The target is a STAS domain-containing protein from Mycobacteriales.

Target sequence: MTVLDAPSLAGSRDTAQQLLRALPHDLSDAEVILDCGGLLAATVSFADELVHEILVVRHARALRVVRVSDDEFGEYLAQRATEHEVSDRLSVA

Starting binder: QEEFERVIERIEQSDDEEELEKNINYLEELVKKYEEDSPPDRRFVSKVLRLLREGIVSESDVIDQLVDFIRDVMERRRNQ

Modelled complex:
Amino acid sequence: MTVLDAPSLAGSRDTAQQLLRALPHDLSDAEVILDCGGLLAATVSFADELVHEILVVRHARALRVVRVSDDEFGEYLAQRATEHEVSDRLSVA
Amino acid sequence: QEEFERVIERIEQSDDEEELEKNINYLEELVKKYEEDSPPDRRFVSKVLRLLREGIVSESDVIDQLVDFIRDVMERRRNQ
């Protein structure tokens, strides 16, 4: 189980990639927790990069996103997970 | 696309918060003009401006993240 802390402002795929540099390239044995307690504003691009990289490319067993205060970010994540057909491995709280 | 590169320069060269806010307003209008079907991008810029005005985020963080955001927008448009 690996925990990532979301930044306060997350406007780009590059921001998502910087966050993901802490993770192994193969997550097939892992569940990832994204703690959004500090996140204040985010784009669809940031959400898409996280979902695609963590669940599709690196094959994580689950992405658990917690302490989401921005309803839009939660919606972005769900939308992108649906598009990538990985909704069964995403949870947003 | 030349307009987005100019906005990056204006944002990076902002000397105080008043000037930074003016350049962010210009960015918001530019995003509206070129991203009519991307309301989330416009809402991101609006939220950043509000957070800056409320003193919740620093000018340096705003500058860095808006530059990254604009470059991301430009990359998306280039790939279309």

Every structure and every effect on binding here is a computed estimate, not a measurement.

The first step mutates the binder with P40I+D61Y+D68P+F69Y, and the predicted effect is strongly affinity-reducing. Y61 reaches the target's S8 and L9, but I40 loses the proline's hold on target V44 and Y76, and binder D72 and R76 both release target S45. A proline at 68 may also distort helix 4. The starting design remains the current lead.

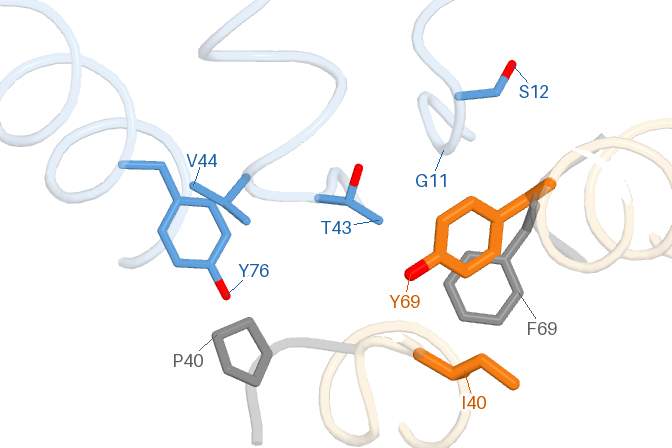
F69Y and P40I near target G11, S12, T43, V44 and Y76, with old side chains gray, new ones orange and target residues blue. Only one of the repeated predictions is pictured each time, with dashes for its possible hydrogen bonds; the text goes by what most predictions agree on, which may be fewer bonds.

After F44L+V57R+D68E+R76Q, the binder likely binds far more loosely. It cannot be placed reliably on the target, so only the old contacts offer clues. Binder F44 lies across target A10, G11, A41, A42 and T43, a shallow surface that leucine may cover less well than a flat ring. The lead stands.

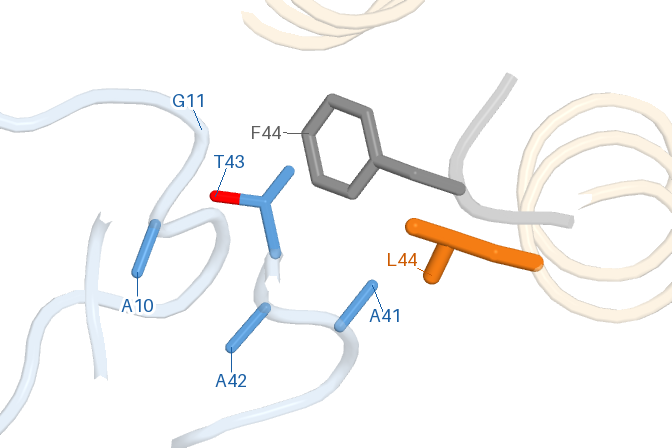
F44L with target A10, G11, A41, A42 and T43.

For K22R+K47R+Q65E+D72E, predicted binding holds steady. The binder's E65 adds a hydrogen bond to the backbone of target G11, and its E72 reaches target R13 with a salt bridge and a backbone hydrogen bond. Meanwhile, R47 trades the lysine's salt bridges to target D70 and E72 for a bond to the target's L40 backbone. Gains and losses may cancel, and none of the mutations is kept.

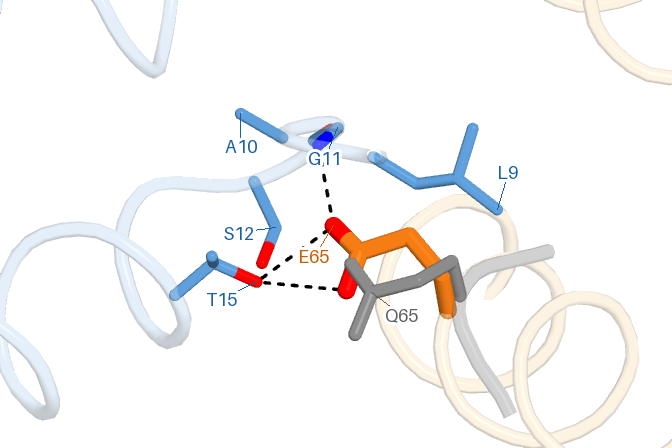
Q65E with target L9, A10, G11, S12 and T15.

F44W+V62I renders the binder less sticky in the prediction, and is dropped. The tryptophan covers the same patch as the phenylalanine and adds a hydrogen bond to the backbone of target A41. I62 settles against target L9, while binder V57 loses touch with it. Perhaps the extra bulk disturbs the fit, but the contacts give no clear answer.

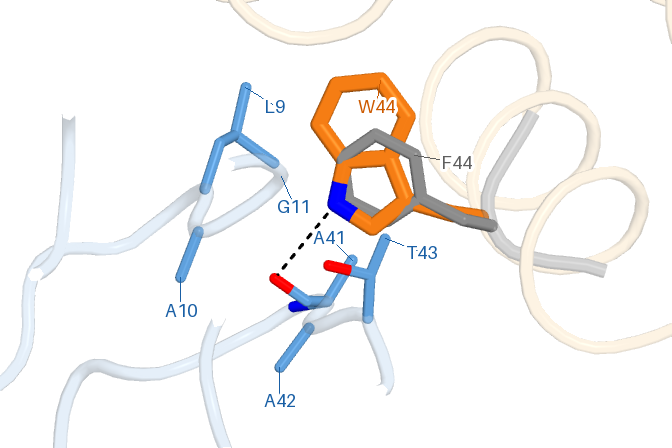
F44W with target L9, A10, G11 and A41 to T43.

When D61S+V62L is introduced, the complex is predicted to be much weaker. No dependable binding arrangement emerges. Both original residues only graze target L9, so their contacts do not explain a loss this large; they may matter more for the binder's own shape. The lead is unchanged.

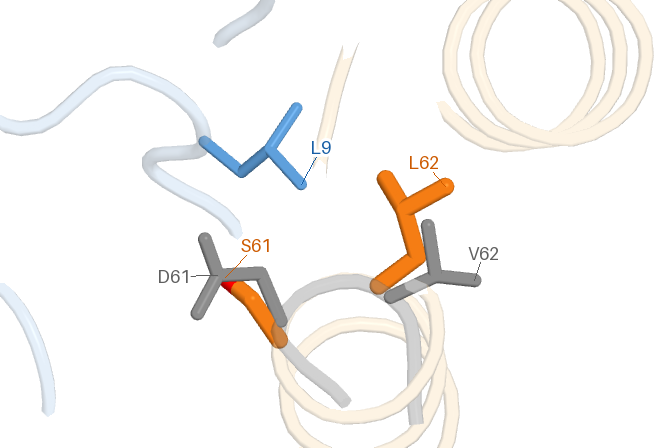
V62L and D61S beside target L9.

It seems that the F44Y+Q65W variant binds far less strongly than the current lead, and its modelled position is uncertain. Tyrosine brings a hydroxyl to a largely nonpolar patch, while tryptophan replaces a glutamine that hydrogen-bonds to target T15. Either could be responsible, and neither is kept.

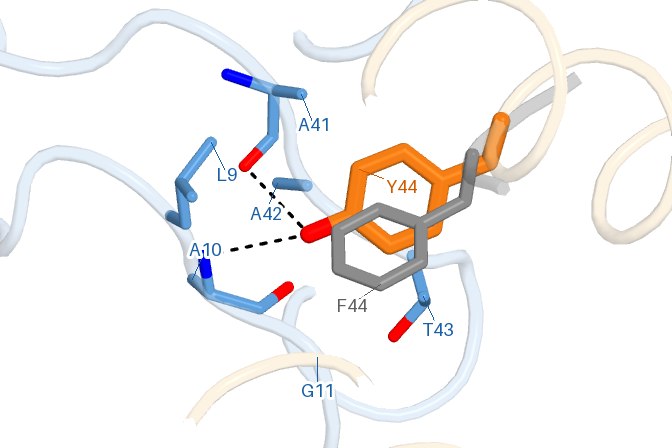
F44Y with target L9, A10, G11 and A41 to T43.

P40E+V57I+Q65M+R76Y is predicted to reduce affinity sharply, and is set aside. E40 and I57 preserve their predecessors' contacts. M65 still rests on target L9 but loses the hydrogen bond to T15, and the binder's Y76 gives up the one to target S45. This suggests that helix 4 needs polar partners for those hydroxyls.

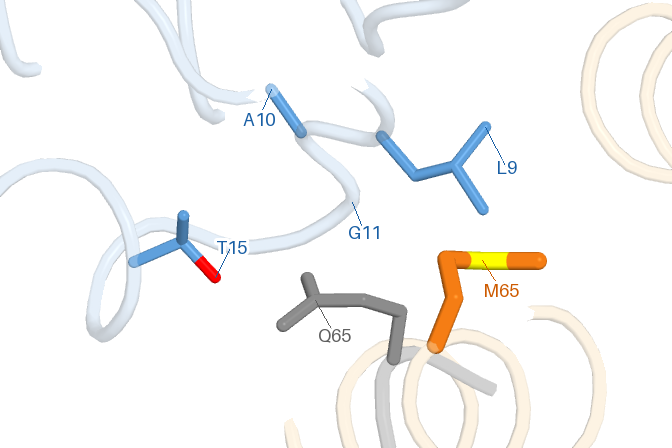
Q65M with target L9, A10, G11 and T15.

With D41A+L51A, the binder likely binds much more loosely, so the lead holds. Binder L51 makes a hydrophobic contact with target L40, which alanine can scarcely reach. Binder I56 now meets that leucine, apparently without making up the loss. Position 41 also loses its light touch on target T43, and binder F69 slips off target G11.

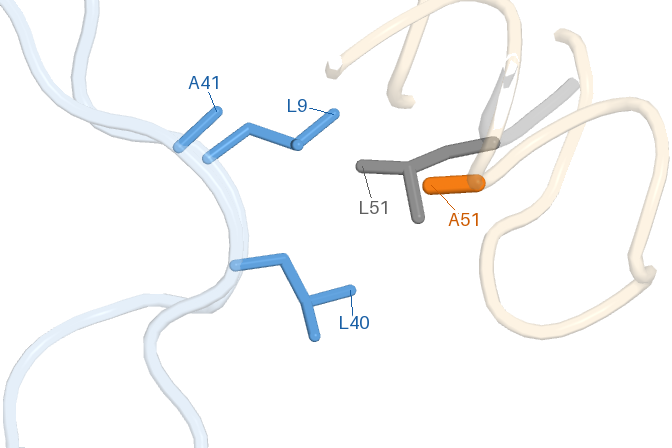
L51A with target L9, L40 and A41.

For D41Y+L51F, predicted binding is lower. Both rings find partners, Y41 at target T43 and F51 at target L40. However, binder P40 leaves target V44, and R76 loses its bond to target S45. The larger side chains may nudge the binder out of position. Neither is retained.

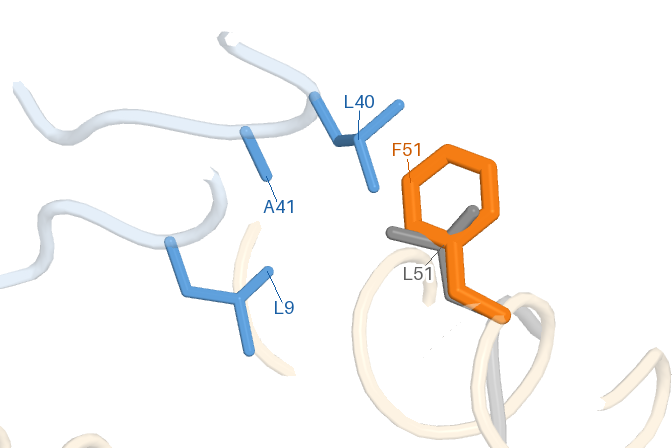
L51F with target L9, L40 and A41.

K47Y+V62L is expected to make the binder far less sticky, and leaves its placement unresolved. Binder K47 forms salt bridges with target D70 and E72, which a neutral tyrosine cannot do. V62L was also part of an earlier large loss, though, so the missing charge may not be the whole story. The lead stays.

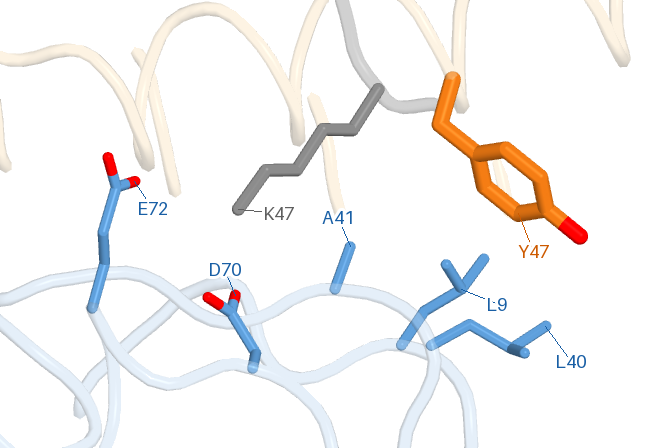
K47Y with target L9, L40, A41, D70 and E72.

When P40Y+D41Y+K47R+Q65E goes in, the modelled complex is weaker. Y40 keeps the contacts with target V44 and Y76, R47 keeps the salt bridges, and E65 again bonds to target G11. Y41 gains a hydrogen bond to target S45 as binder R76 loses its own, possibly through competition. These contacts do not readily explain the decline, and the set is discarded.

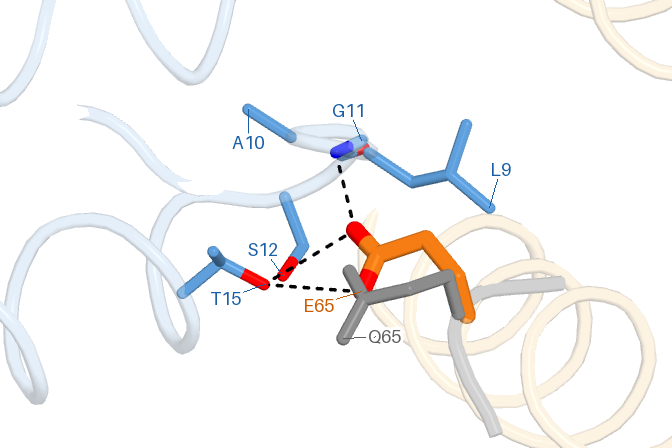
Q65E with target L9, A10, G11, S12 and T15.

The F44H+K47W+V57M+R76H variant appears to bind far less strongly than the current lead, with no trustworthy modelled complex. It puts a smaller, more polar ring at 44 and removes the positive charge facing target D70 and E72. It also shortens the side chain that reached target S45. Any of these could hurt, and the lead remains.

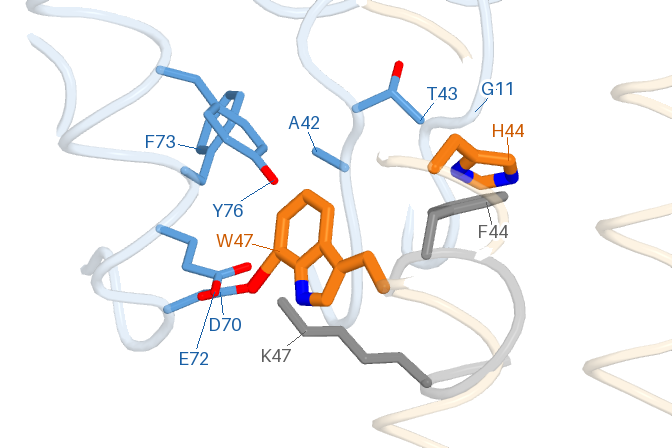
F44H and K47W with target G11, A42, T43, D70, E72, F73 and Y76.

E36K+K47R+F69H+D72E comes out as strongly affinity-reducing in the prediction. The binder's H69 and E72 gain hydrogen bonds to the target backbone at G11 and R13, respectively. But R47 lacks the lysine's salt bridges, P40 leaves target V44, and R76 releases target S45. The new bonds seem a poor exchange, and nothing carries forward.

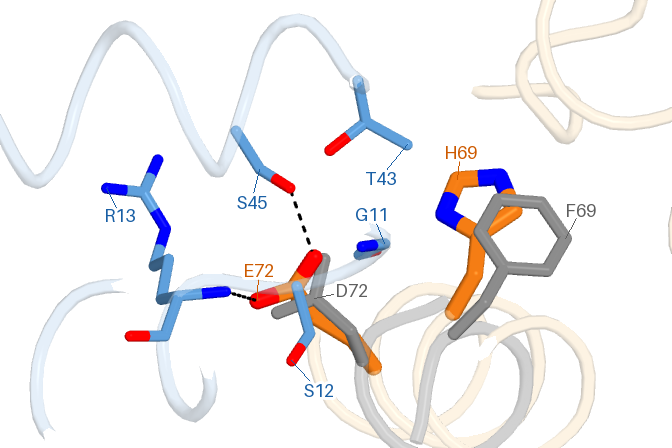
D72E and F69H with target G11, S12, R13, T43 and S45.

After R42I+D72E, the binder likely binds much more loosely, and the lead stays put. Binder E72 keeps the bond to target S45 and adds one to the R13 backbone, while binder R76 loses S45. Position 42 has no steady target contact before or after. Since D72E appeared in a neutral step, R42I is a suspect, perhaps acting through the binder's fold.

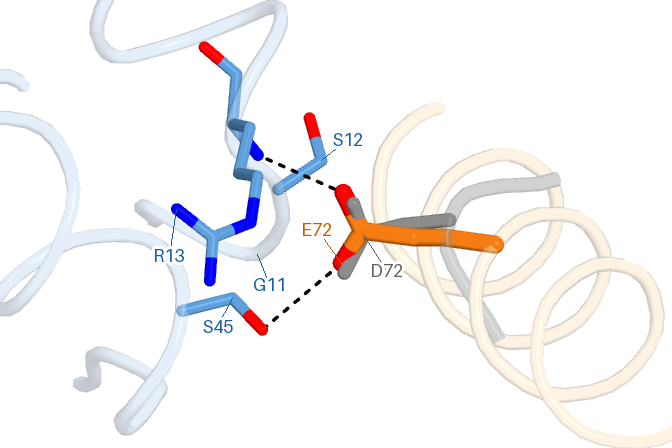
D72E with target G11, S12, R13 and S45.

For K32D+D68S, predicted binding is higher. Binder D68 sat close to target D14, one negative charge beside another. Serine removes that pairing and hydrogen-bonds to target S12, and binder Q65 gains a bond to the target's G11 backbone. Position 32 lies away from the interface, making D68S the likelier cause, though it is not tested alone. Both mutations enter the new current lead.

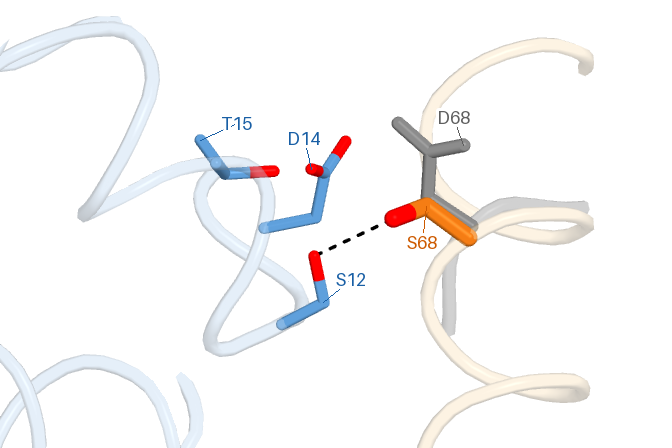
D68S with target S12, D14 and T15.

L51R+Q65K+S68T+F69W leaves the binder far less sticky in the prediction, with no reliable placement. It puts a charge where leucine met target L40 and enlarges the ring lying against target G11 and T43. Lysine at 65 also cannot accept hydrogen bonds as glutamine can. The causes cannot be separated, and the K32D+D68S lead stands.

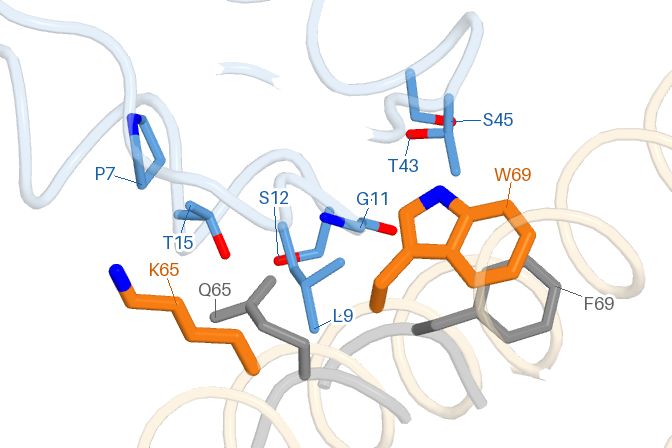
Q65K and F69W, overlaid on the earlier design's pose, with target P7, L9, G11, S12, T15, T43 and S45.

When E5V+P39G+Q65E+D72E is introduced, the complex is predicted to be tighter. Binder E65 lies along target L9, A10, G11 and T15, keeping the hydrogen bonds to G11 and T15. Binder E72, longer than the aspartate, reaches target R13 and its backbone while holding S45. V5 and G39 make no steady target contact but could act indirectly. Both glutamates appeared in a neutral step earlier, so their benefit may depend on the surrounding sequence. All four mutations join the current lead.

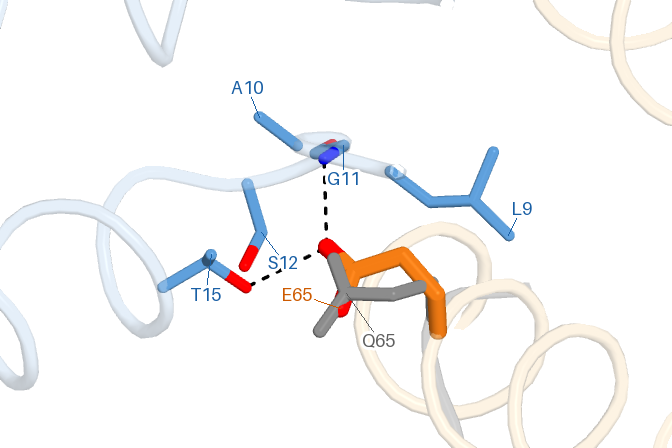
Q65E with target L9, A10, G11, S12 and T15.

It seems that the K47R+E59M variant binds far less strongly than the current lead, and it is not kept. R47 preserves the contact with target A41 and the salt bridges to D70 and E72, while position 59 stays clear of the target. The contacts leave this loss unexplained.

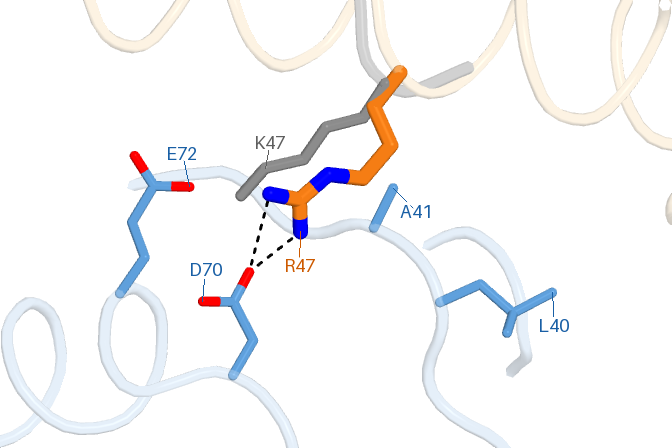
K47R with target L40, A41, D70 and E72.

D41K+K47R+S68D+M74I is predicted to be affinity-reducing and is dropped. Aspartate at 68 gives up the bond to target S12 and again sits near target D14, which fits the idea that an acid is unwelcome here. R47 also loses the salt bridge to target E72, and the binder's P40, F69 and R76 let go of target V44, G11 and S45, respectively, so the blame may be shared.

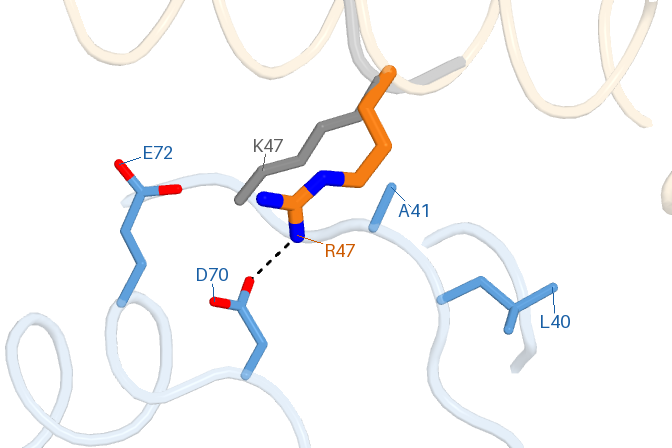
K47R with target L40, A41, D70 and E72.

The best design overall carries E5V+K32D+P39G+Q65E+D68S+D72E. It is predicted to bind far better than the start, with a confidently modelled interface.

Final binder: QEEFVRVIERIEQSDDEEELEKNINYLEELVDKYEEDSGPDRRFVSKVLRLLREGIVSESDVIDELVSFIREVMERRRNQ

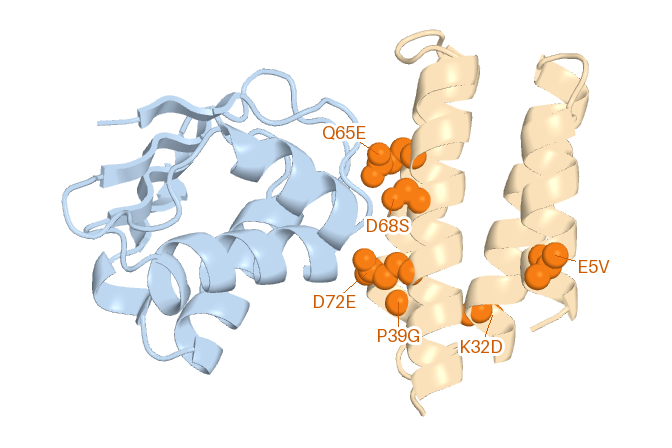
The final complex, with the target pale blue, the binder pale orange and side chains that differ from the start shown as orange spheres.

The predictions favor a binder with a closely fitted nonpolar center. Its F44 covers target A10, G11 and A41 to T43, and its F69 lies against G11 and T43. Around them, binder P40 meets target V44 and Y76, L51 meets target L40, and V57 meets target L9. Every variant that altered one of these positions fared worse, though always with other mutations present.

On helix 3, the predictions favor positive charges facing the target's acids, with R43 at target E72 and K47 at target D70 and E72. No variant with arginine at 47 improved on the lead. On helix 4, they favor polar side chains: glutamate at 65 for target G11 and T15, a small neutral serine at 68 for target S12, glutamate at 72 for target R13 and S45, and arginine at 76 for target S45.

They weigh against an acid near target D14, resizing the nonpolar anchors, and giving up the hydrogen bonds to target T15 and S45. They also suggest caution with binder positions such as 42, 59, 61 and 62, which have little or no target contact yet were changed in variants with large predicted losses.